# Reading a nanobody interface on a winged helix protein

The target is a winged helix DNA-binding protein from Erythrobacteraceae, possibly one domain of a longer chain. The site covers its strands, neighbouring loops and parts of the flanking helices.

Target sequence: MNASMVPDLPADREALLATARAIYRNRRLRDDLFGADGTFGEPAWDLLLDLYRASHDRKQVSVTAACAASAVPVTTALRWLGQLERQGLVVRLADPTDRRRMLVSLTPRAIELMETYLAQVVGMREL

Starting nanobody: QVQLQESGGGLVQAGGSLRLSCAASGNIGRILAAGWYRQAPGKERELVAGILWNGVTVYADSVKGRFTISRDNAKNTVYLQMNSLKPEDTAVYYCAVTIYNRDDGYGLKEYWGQGTQVTVSS

In silico complex, binder last:
């Protein structure tokens, strides 16, 4: 459904409800896979999604670029990267003198978890 | 416990080569990231070269084309091949590795070597 489509009928309401239920289930799946500490927020999720896209494209990701993709202030993004690193979901190479040379990547475990989540999301879209 | 053994430093004439080695031993999981850092007198420690588990590498601009980072996963060893050495490369070189912490499953832990001196004479 593109941005110009607005449902107007009772059948459209049932589709909207099914979509809401799918979104709810996908959030619970996300929490089950990633949310062991209970502080998992949208900036951390945005970071994981961006790093997953970059890993698929085989792109080198600087810490600065990853922080920009999260749509929060850089200090907040660095805090979330630290949280993800402590959970073993990201790994980085740090240069204290030049943040542009700091690299970040998903760990192999994070890729497995992301793909488990994404495969389930793809399967749910057909229902 | 993980231990890092660095080797290969020393004195070399400008234009020469050295190969640094950093062997990780102990109850080691997969090395997820490794890097060589250096610190010259009066300067901050800087990243010279790094390699991630997926093979992505990074180099300081000052060493591109002259230095090559590599690793041998079977030996849990990370290497820095340094060619065309210059007096400006004189520093203490440190190896750092990030691995899974065996005791908490997927937690990450960073280990550092004690450093090895590289001195390049003119």
């Amino acid at each position: 459904m593109n941005a110009s489509m607005v449902p107007d009928l009772p059948a459209d309401r049932e589709a909207l409800l099914a979509t809401a239920r799918a979104i709810y289930r996908n959030r619970r799946l996300r929490d089950d896979l990633f949310g062991a500490d209970g502080t998992f927020g949208e900036p951390a999720w945005d970071l994981l999604l961006d790093l997953y896209r970059a890993s698929h494209d085989r792109k080198q990701v600087s810490v600065t670029a990853a922080c920009a993709a999260s749509a929060v202030p850089v200090t907040t993004a660095l805090r979330w990267l630290g949280q993800l690193e402590r959970q073993g979901l990201v790994v980085r190479l740090a240069d204290p003198t030049d943040r542009r040379r700091m690299l970040v990547s998903l760990t192999p475990r994070a890729i497995e978890l992301m793909e488990t989540y994404l495969a389930q999301v793809v399967g749910m879209r057909e229902l | 416990q993980v231990q890092l053994q660095e080797s290969g430093g020393g004195l070399v004439q400008a234009g020469g080569s050295l190969r640094l080695s950093c062997a990780a031993s102990g109850n080691i999981g997969r090395i997820l990231a490794a890097g060589w850092y250096r610190q010259a007198p009066g300067k901050e420690r800087e990243l010279v070269a790094g390699i991630l588990w997926n093979g992505v590498t990074v180099y300081a601009d000052s060493v591109k084309g002259r230095f090559t980072i590599s690793r041998d996963n079977a030996k849990n060893t990370v290497y820095l091949q340094m060619n065309s050495l210059k007096p400006e490369d004189t520093a203490v070189y440190y190896c750092a590795v990030t691995i899974y912490n065996r005791d908490d499953g997927y937690g990450l832990k960073e280990y550092w070597g004690q450093g090895t001196q590289v001195t390049v004479s003119s």

Every structure and binding verdict here comes from computation rather than experiment. Numbering runs sequentially along each chain, not by an antibody scheme. Each candidate is built on the best design so far and compared with it, and every replacement is in the binder.

## CDR3 and CDR1 along the helix edges

Suppose someone swapped in Leu108Arg. Would that be an upgrade for binding? No, a predicted downgrade. The CDR3 leucine rests against target Gly88 and Val91, whereas arginine leaves them for a salt bridge with target Glu85. The charge pair apparently fails to repay the lost nonpolar contact, so leucine stays.

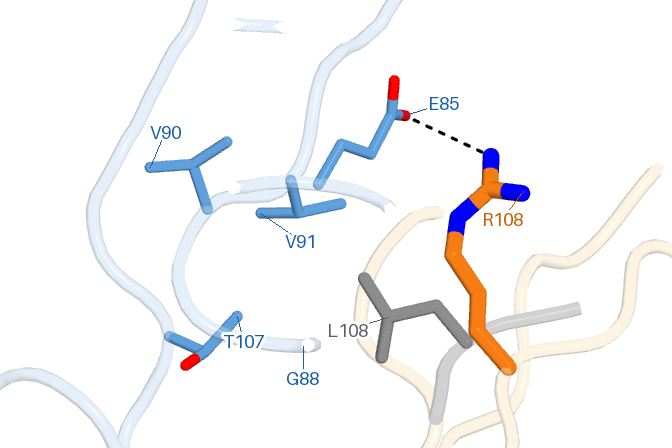
Leu108Arg near target Glu85, Gly88 and Val91, with the old side chain gray, the new one orange and target residues blue. Throughout, dashed lines are the polar contacts of just the one model drawn; a bond that most other predictions lack is treated as absent in the text.

In what direction, if any, would Ala33Phe, Gly35Leu, Trp53Phe and Gly107Gln together move binding? Sharply downward, by prediction, with no reliable placement of the binder. Beforehand, binder Ala33 meets target Leu93, while Trp53 hydrogen-bonds to the backbone of target Leu106 and lies against Thr107, Pro108 and Ile111. The two glycines make little or no contact. Phenylalanine lacks tryptophan's hydrogen-bond donor, and the other replacements add bulk, but no single cause is isolated.

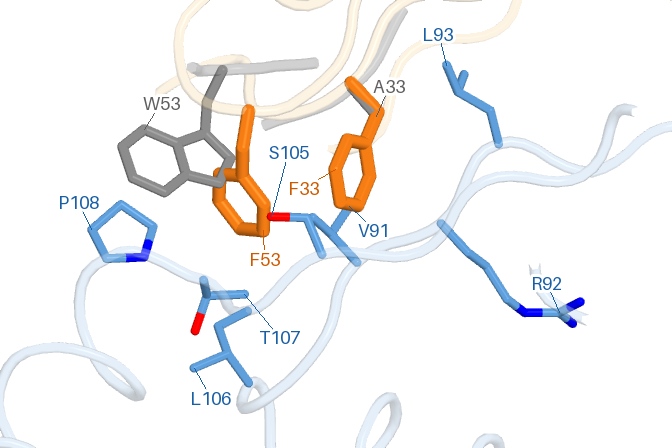
Trp53Phe and Ala33Phe laid onto the earlier design's pose, near target Leu93, Leu106 and Pro108.

Is pairing Leu32Phe with Tyr106Arg neutral for binding? No, it is predicted to be very detrimental, and the docking becomes uncertain. Leu32, in CDR1, had nestled against target Val91, Thr107 and Pro108, while Tyr106 had no consistent partner. A rigid ring may fit that niche poorly, though the arginine could also be responsible.

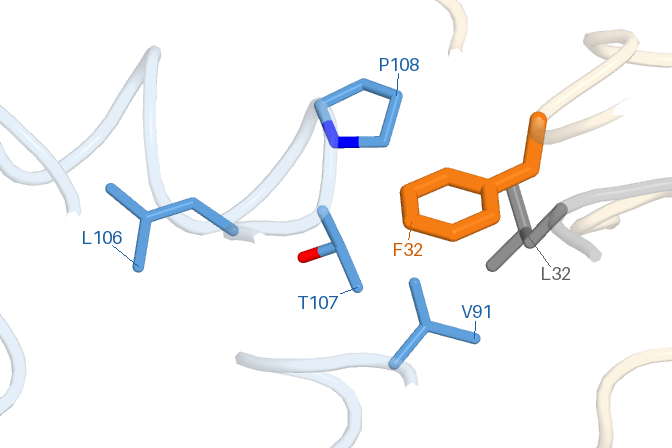
Leu32Phe beside target Val91, Thr107 and Pro108.

What is Leu32Arg alone likely to do to binding? The prediction is a steep decline, again without a trustworthy pose. Arginine brings length and charge to leucine's largely nonpolar niche. Both results suggest that this spot suits a moderately sized aliphatic side chain.

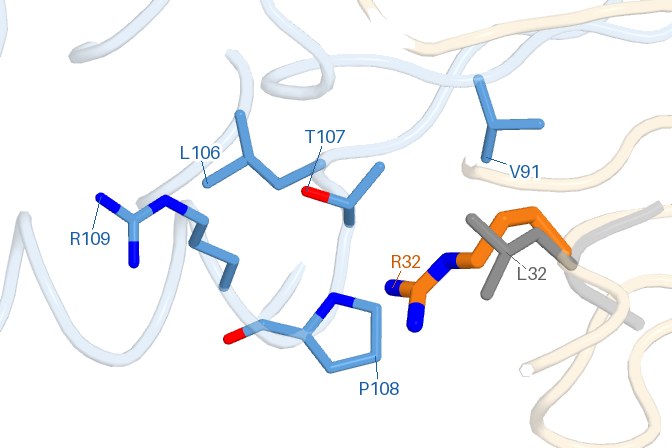
Leu32Arg laid onto the earlier design's pose, near target Val91, Thr107 and Pro108.

Would swapping in Tyr106Pro be an upgrade? Yes, a predicted upgrade, and it is carried forward. Where tyrosine had no lasting contact, proline meets target Gln87, perhaps helping to position CDR3 in this design. Binder Asn54 also gains a hydrogen bond to target Ser105, but that bond appeared with Leu108Arg too, so it hardly explains the gain by itself.

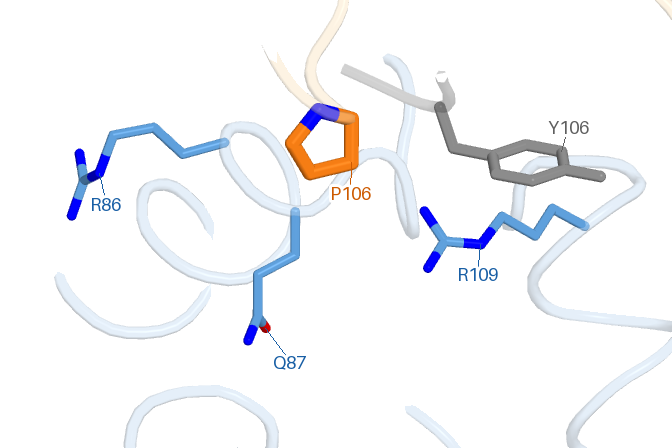
Tyr106Pro near target Arg86, Gln87 and Arg109.

## CDR2 across the strands

Which way, if any, would Leu52Phe, Val56Ile, Val58Ala and Gly107Ala move binding? Upward in the model, and all four are kept. In CDR2, Leu52 reached only target Leu93, while phenylalanine spreads over Val91, Arg92, Leu93, Leu103, Val104 and Ser105. Binder Ile56 adds target Arg58 to the existing Gln60 contact, and Ala58 exchanges target Leu103 for Pro96.

There are losses too: binder Ala107 gives up glycine's backbone hydrogen bond with target Arg86, and binder Tyr37 and Tyr100 lose theirs to target Ala94 and Arg109. An aromatic ring covering nonpolar strand residues is a plausible source of the gain, but the credit belongs to the group.

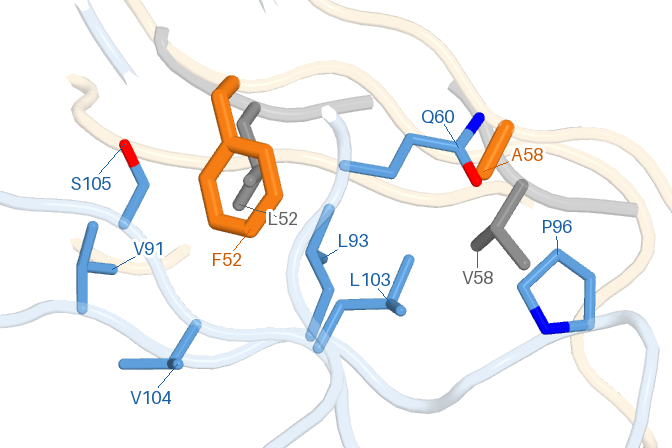
Leu52Phe and Val58Ala among target Val91, Leu93, Pro96 and Leu103.

Is Ile51Met neutral as far as binding goes? Yes, it is predicted to be neutral. Either side chain only grazes target Leu93, so methionine's flexibility seems to have little to work with. Isoleucine remains.

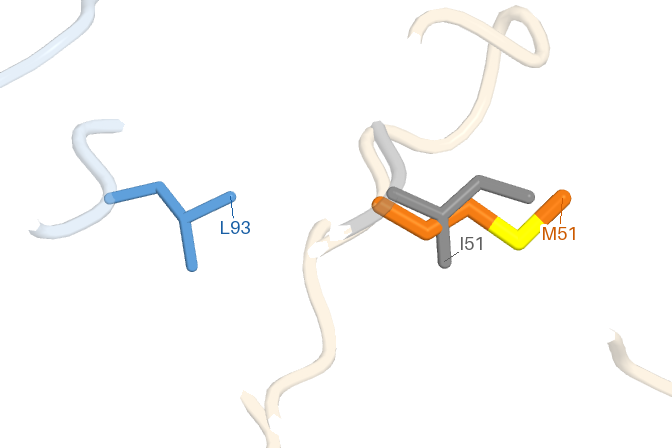
Ile51Met beside target Leu93.

What are Ala58Asp and Leu108Tyr likely to do to binding? They are expected to diminish it, and neither is kept. Aspartate leaves target Pro96, meets Leu103, hydrogen-bonds to Gln60 and forms a salt bridge with Arg101. Tyrosine retains target Val91, drops Gly88, reaches Glu85 and hydrogen-bonds to the Val90 backbone. Meanwhile binder Leu47 loses target Ala94 and Pro96, and binder Leu32 loses Thr107. Polar groups must shed water to pair up, so the new bonds may not offset the disturbed packing.

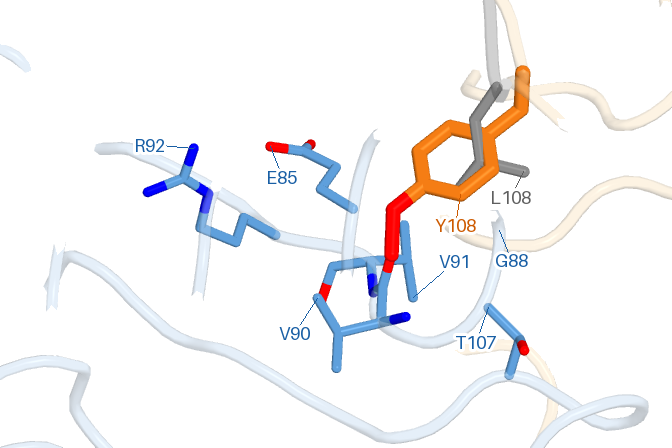
Leu108Tyr near target Glu85, Val90 and Val91.

## The rim and the surroundings of target Leu93

Suppose Asp104Arg were swapped in. Would binding improve? No, the prediction is more of a wash. Neither residue at this CDR3 position holds a contact with the target, which probably explains why reversing the charge matters so little. Aspartate stays.

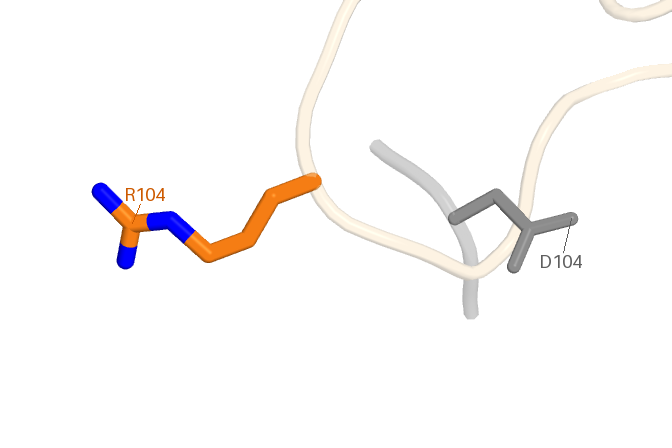
Asp104Arg, with the old binder laid onto the new pose and no target residue close enough to draw.

In what direction, if any, would Gly35Ser move binding? Predicted binding stays put. Glycine has no regular partner, and serine merely brushes target Leu93. A small side chain seems tolerated without contributing much, and glycine is retained.

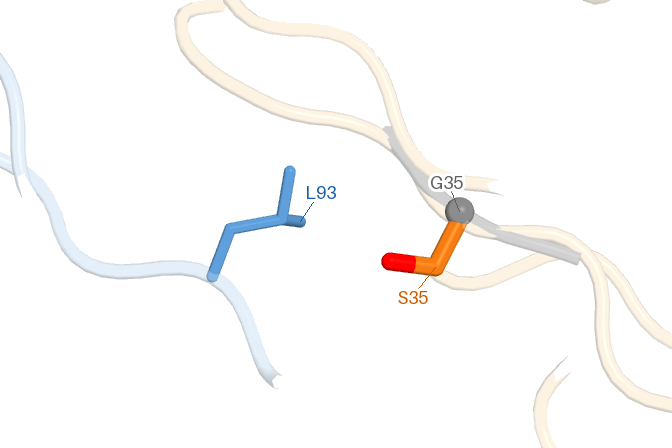
Gly35Ser beside target Leu93.

Is the combination of Ala33Val, Gly50Glu, Gly55Ala and Thr98Val neutral? No, it is computed to be severely detrimental, leaving no dependable pose. Binder Ala33 and Thr98 had sat against target Leu93 and Val91 respectively, with Gly50 skimming Leu93 and Gly55 skimming Arg58. Crowding or a buried charge near Leu93 could be at fault, but these effects cannot be separated.

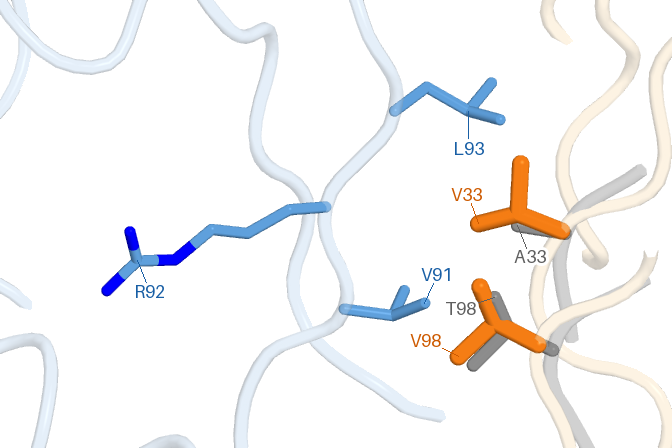
Ala33Val and Thr98Val laid onto the earlier design's pose, near target Val91, Arg92 and Leu93.

What is Phe52Gln likely to do to binding? It is expected to weaken it greatly, and the model can no longer settle on a placement. A polar amide replaces the ring that covered target Val91, Leu93, Leu103 and their neighbours. Since leucine also supported a defined interface here, the position appears to need a hydrophobic side chain.

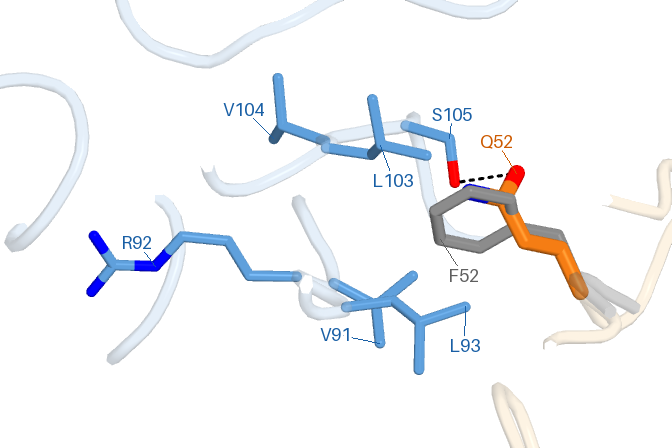
Phe52Gln among target Val91, Leu93, Leu103 and Ser105.

Would Ile51Thr be an upgrade? No, predicted binding is about the same, and isoleucine stays. Threonine, like isoleucine and methionine, makes only glancing contact with target Leu93. Adjacent positions can differ enormously in what they tolerate.

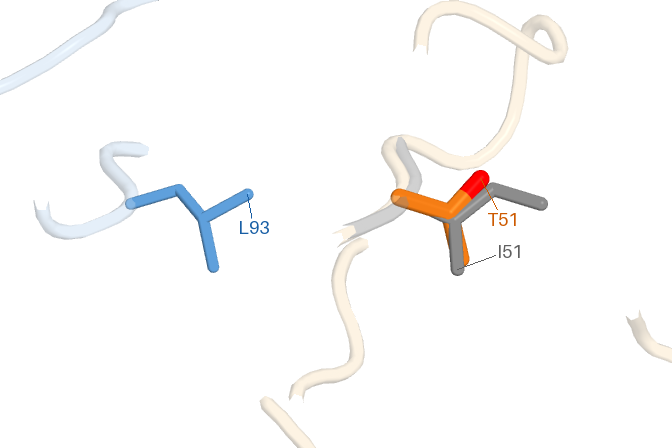
Ile51Thr beside target Leu93.

Which way, if any, would Ala33Lys and Tyr59Ile move binding? Far downward, according to the model. Lysine keeps alanine's contact with target Leu93 and adds Arg92, including a backbone hydrogen bond. However, binder Phe52 loses target Arg92, and binder Thr98 loses Val91. Position 59 stays at the fringe of target Pro96 and Thr97. Every candidate that enlarges Ala33 fares much worse, suggesting tight space, although each carries other replacements.

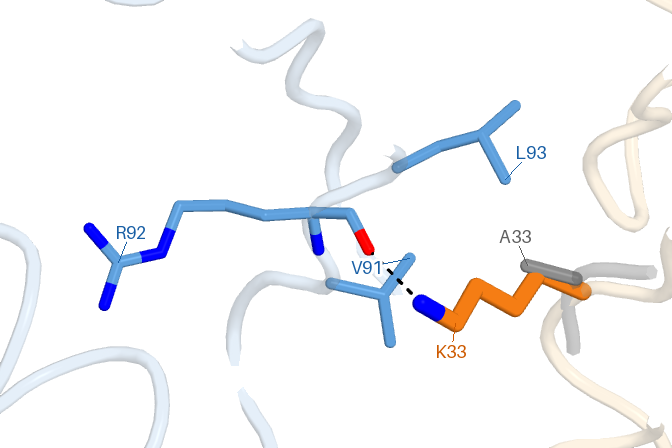
Ala33Lys near target Val91, Arg92 and Leu93.

## CDR3 beside target Arg109

Is combining Ile99Ser with Pro106Tyr neutral for binding? No, it is predicted to be beneficial, and both are kept. Position 99 has no consistent target contact before or after. The restored tyrosine trades proline's contact with target Gln87 for Arg109, while binder Tyr100 settles against target Gly88 and Thr107 and regains its hydrogen bond to the Arg109 backbone.

Aromatic rings often lie well against arginine. Yet tyrosine lost to proline earlier, so its value seems to depend on its surroundings, perhaps including a loop reshaped by Ser99.

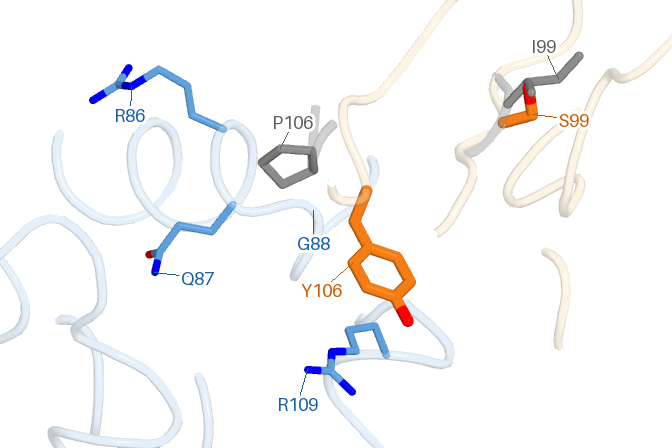
Pro106Tyr and Ile99Ser, with target Gln87, Gly88 and Arg109.

## The interface as a whole

That candidate is the best overall, with a confidently modelled interface and far better predicted binding than the start. Its net replacements are Leu52Phe, Val56Ile, Val58Ala, Ile99Ser and Gly107Ala.

Final nanobody: QVQLQESGGGLVQAGGSLRLSCAASGNIGRILAAGWYRQAPGKERELVAGIFWNGITAYADSVKGRFTISRDNAKNTVYLQMNSLKPEDTAVYYCAVTSYNRDDGYALKEYWGQGTQVTVSS

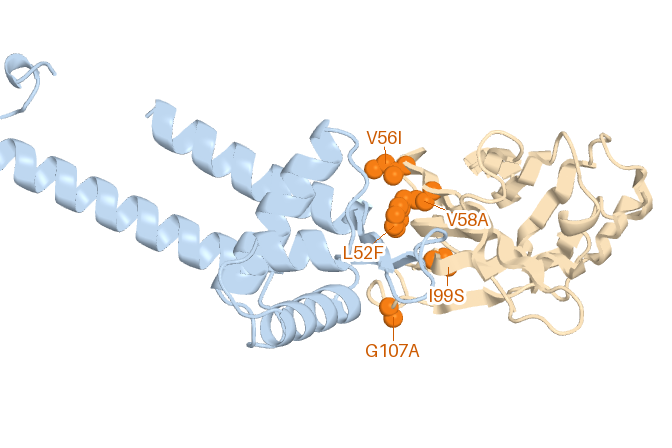
The final complex, with the target pale blue, the binder pale orange and side chains that differ from the start as orange spheres.

The predictions favor a hydrophobic centre over target Val91, Leu93 and Leu103, with phenylalanine at binder position 52 and leucines at 32 and 108. They favor keeping binder Trp53 against target Pro108 and Ile111, where it also bonds to the Leu106 backbone, though it is never replaced alone. In the best design, binder Ile56 meets target Arg58 and Gln60, small Ala58 joins Leu47 against target Pro96, and binder Tyr100 and Tyr106 engage target Arg109.

Binder positions 35, 51 and 104 tolerate the replacements tried but offer no predicted gain. The predictions argue against charge at 32, a polar side chain at 52 and, less certainly, extra bulk at 33. They also discourage trading established nonpolar contacts at 58 or 108 for salt bridges.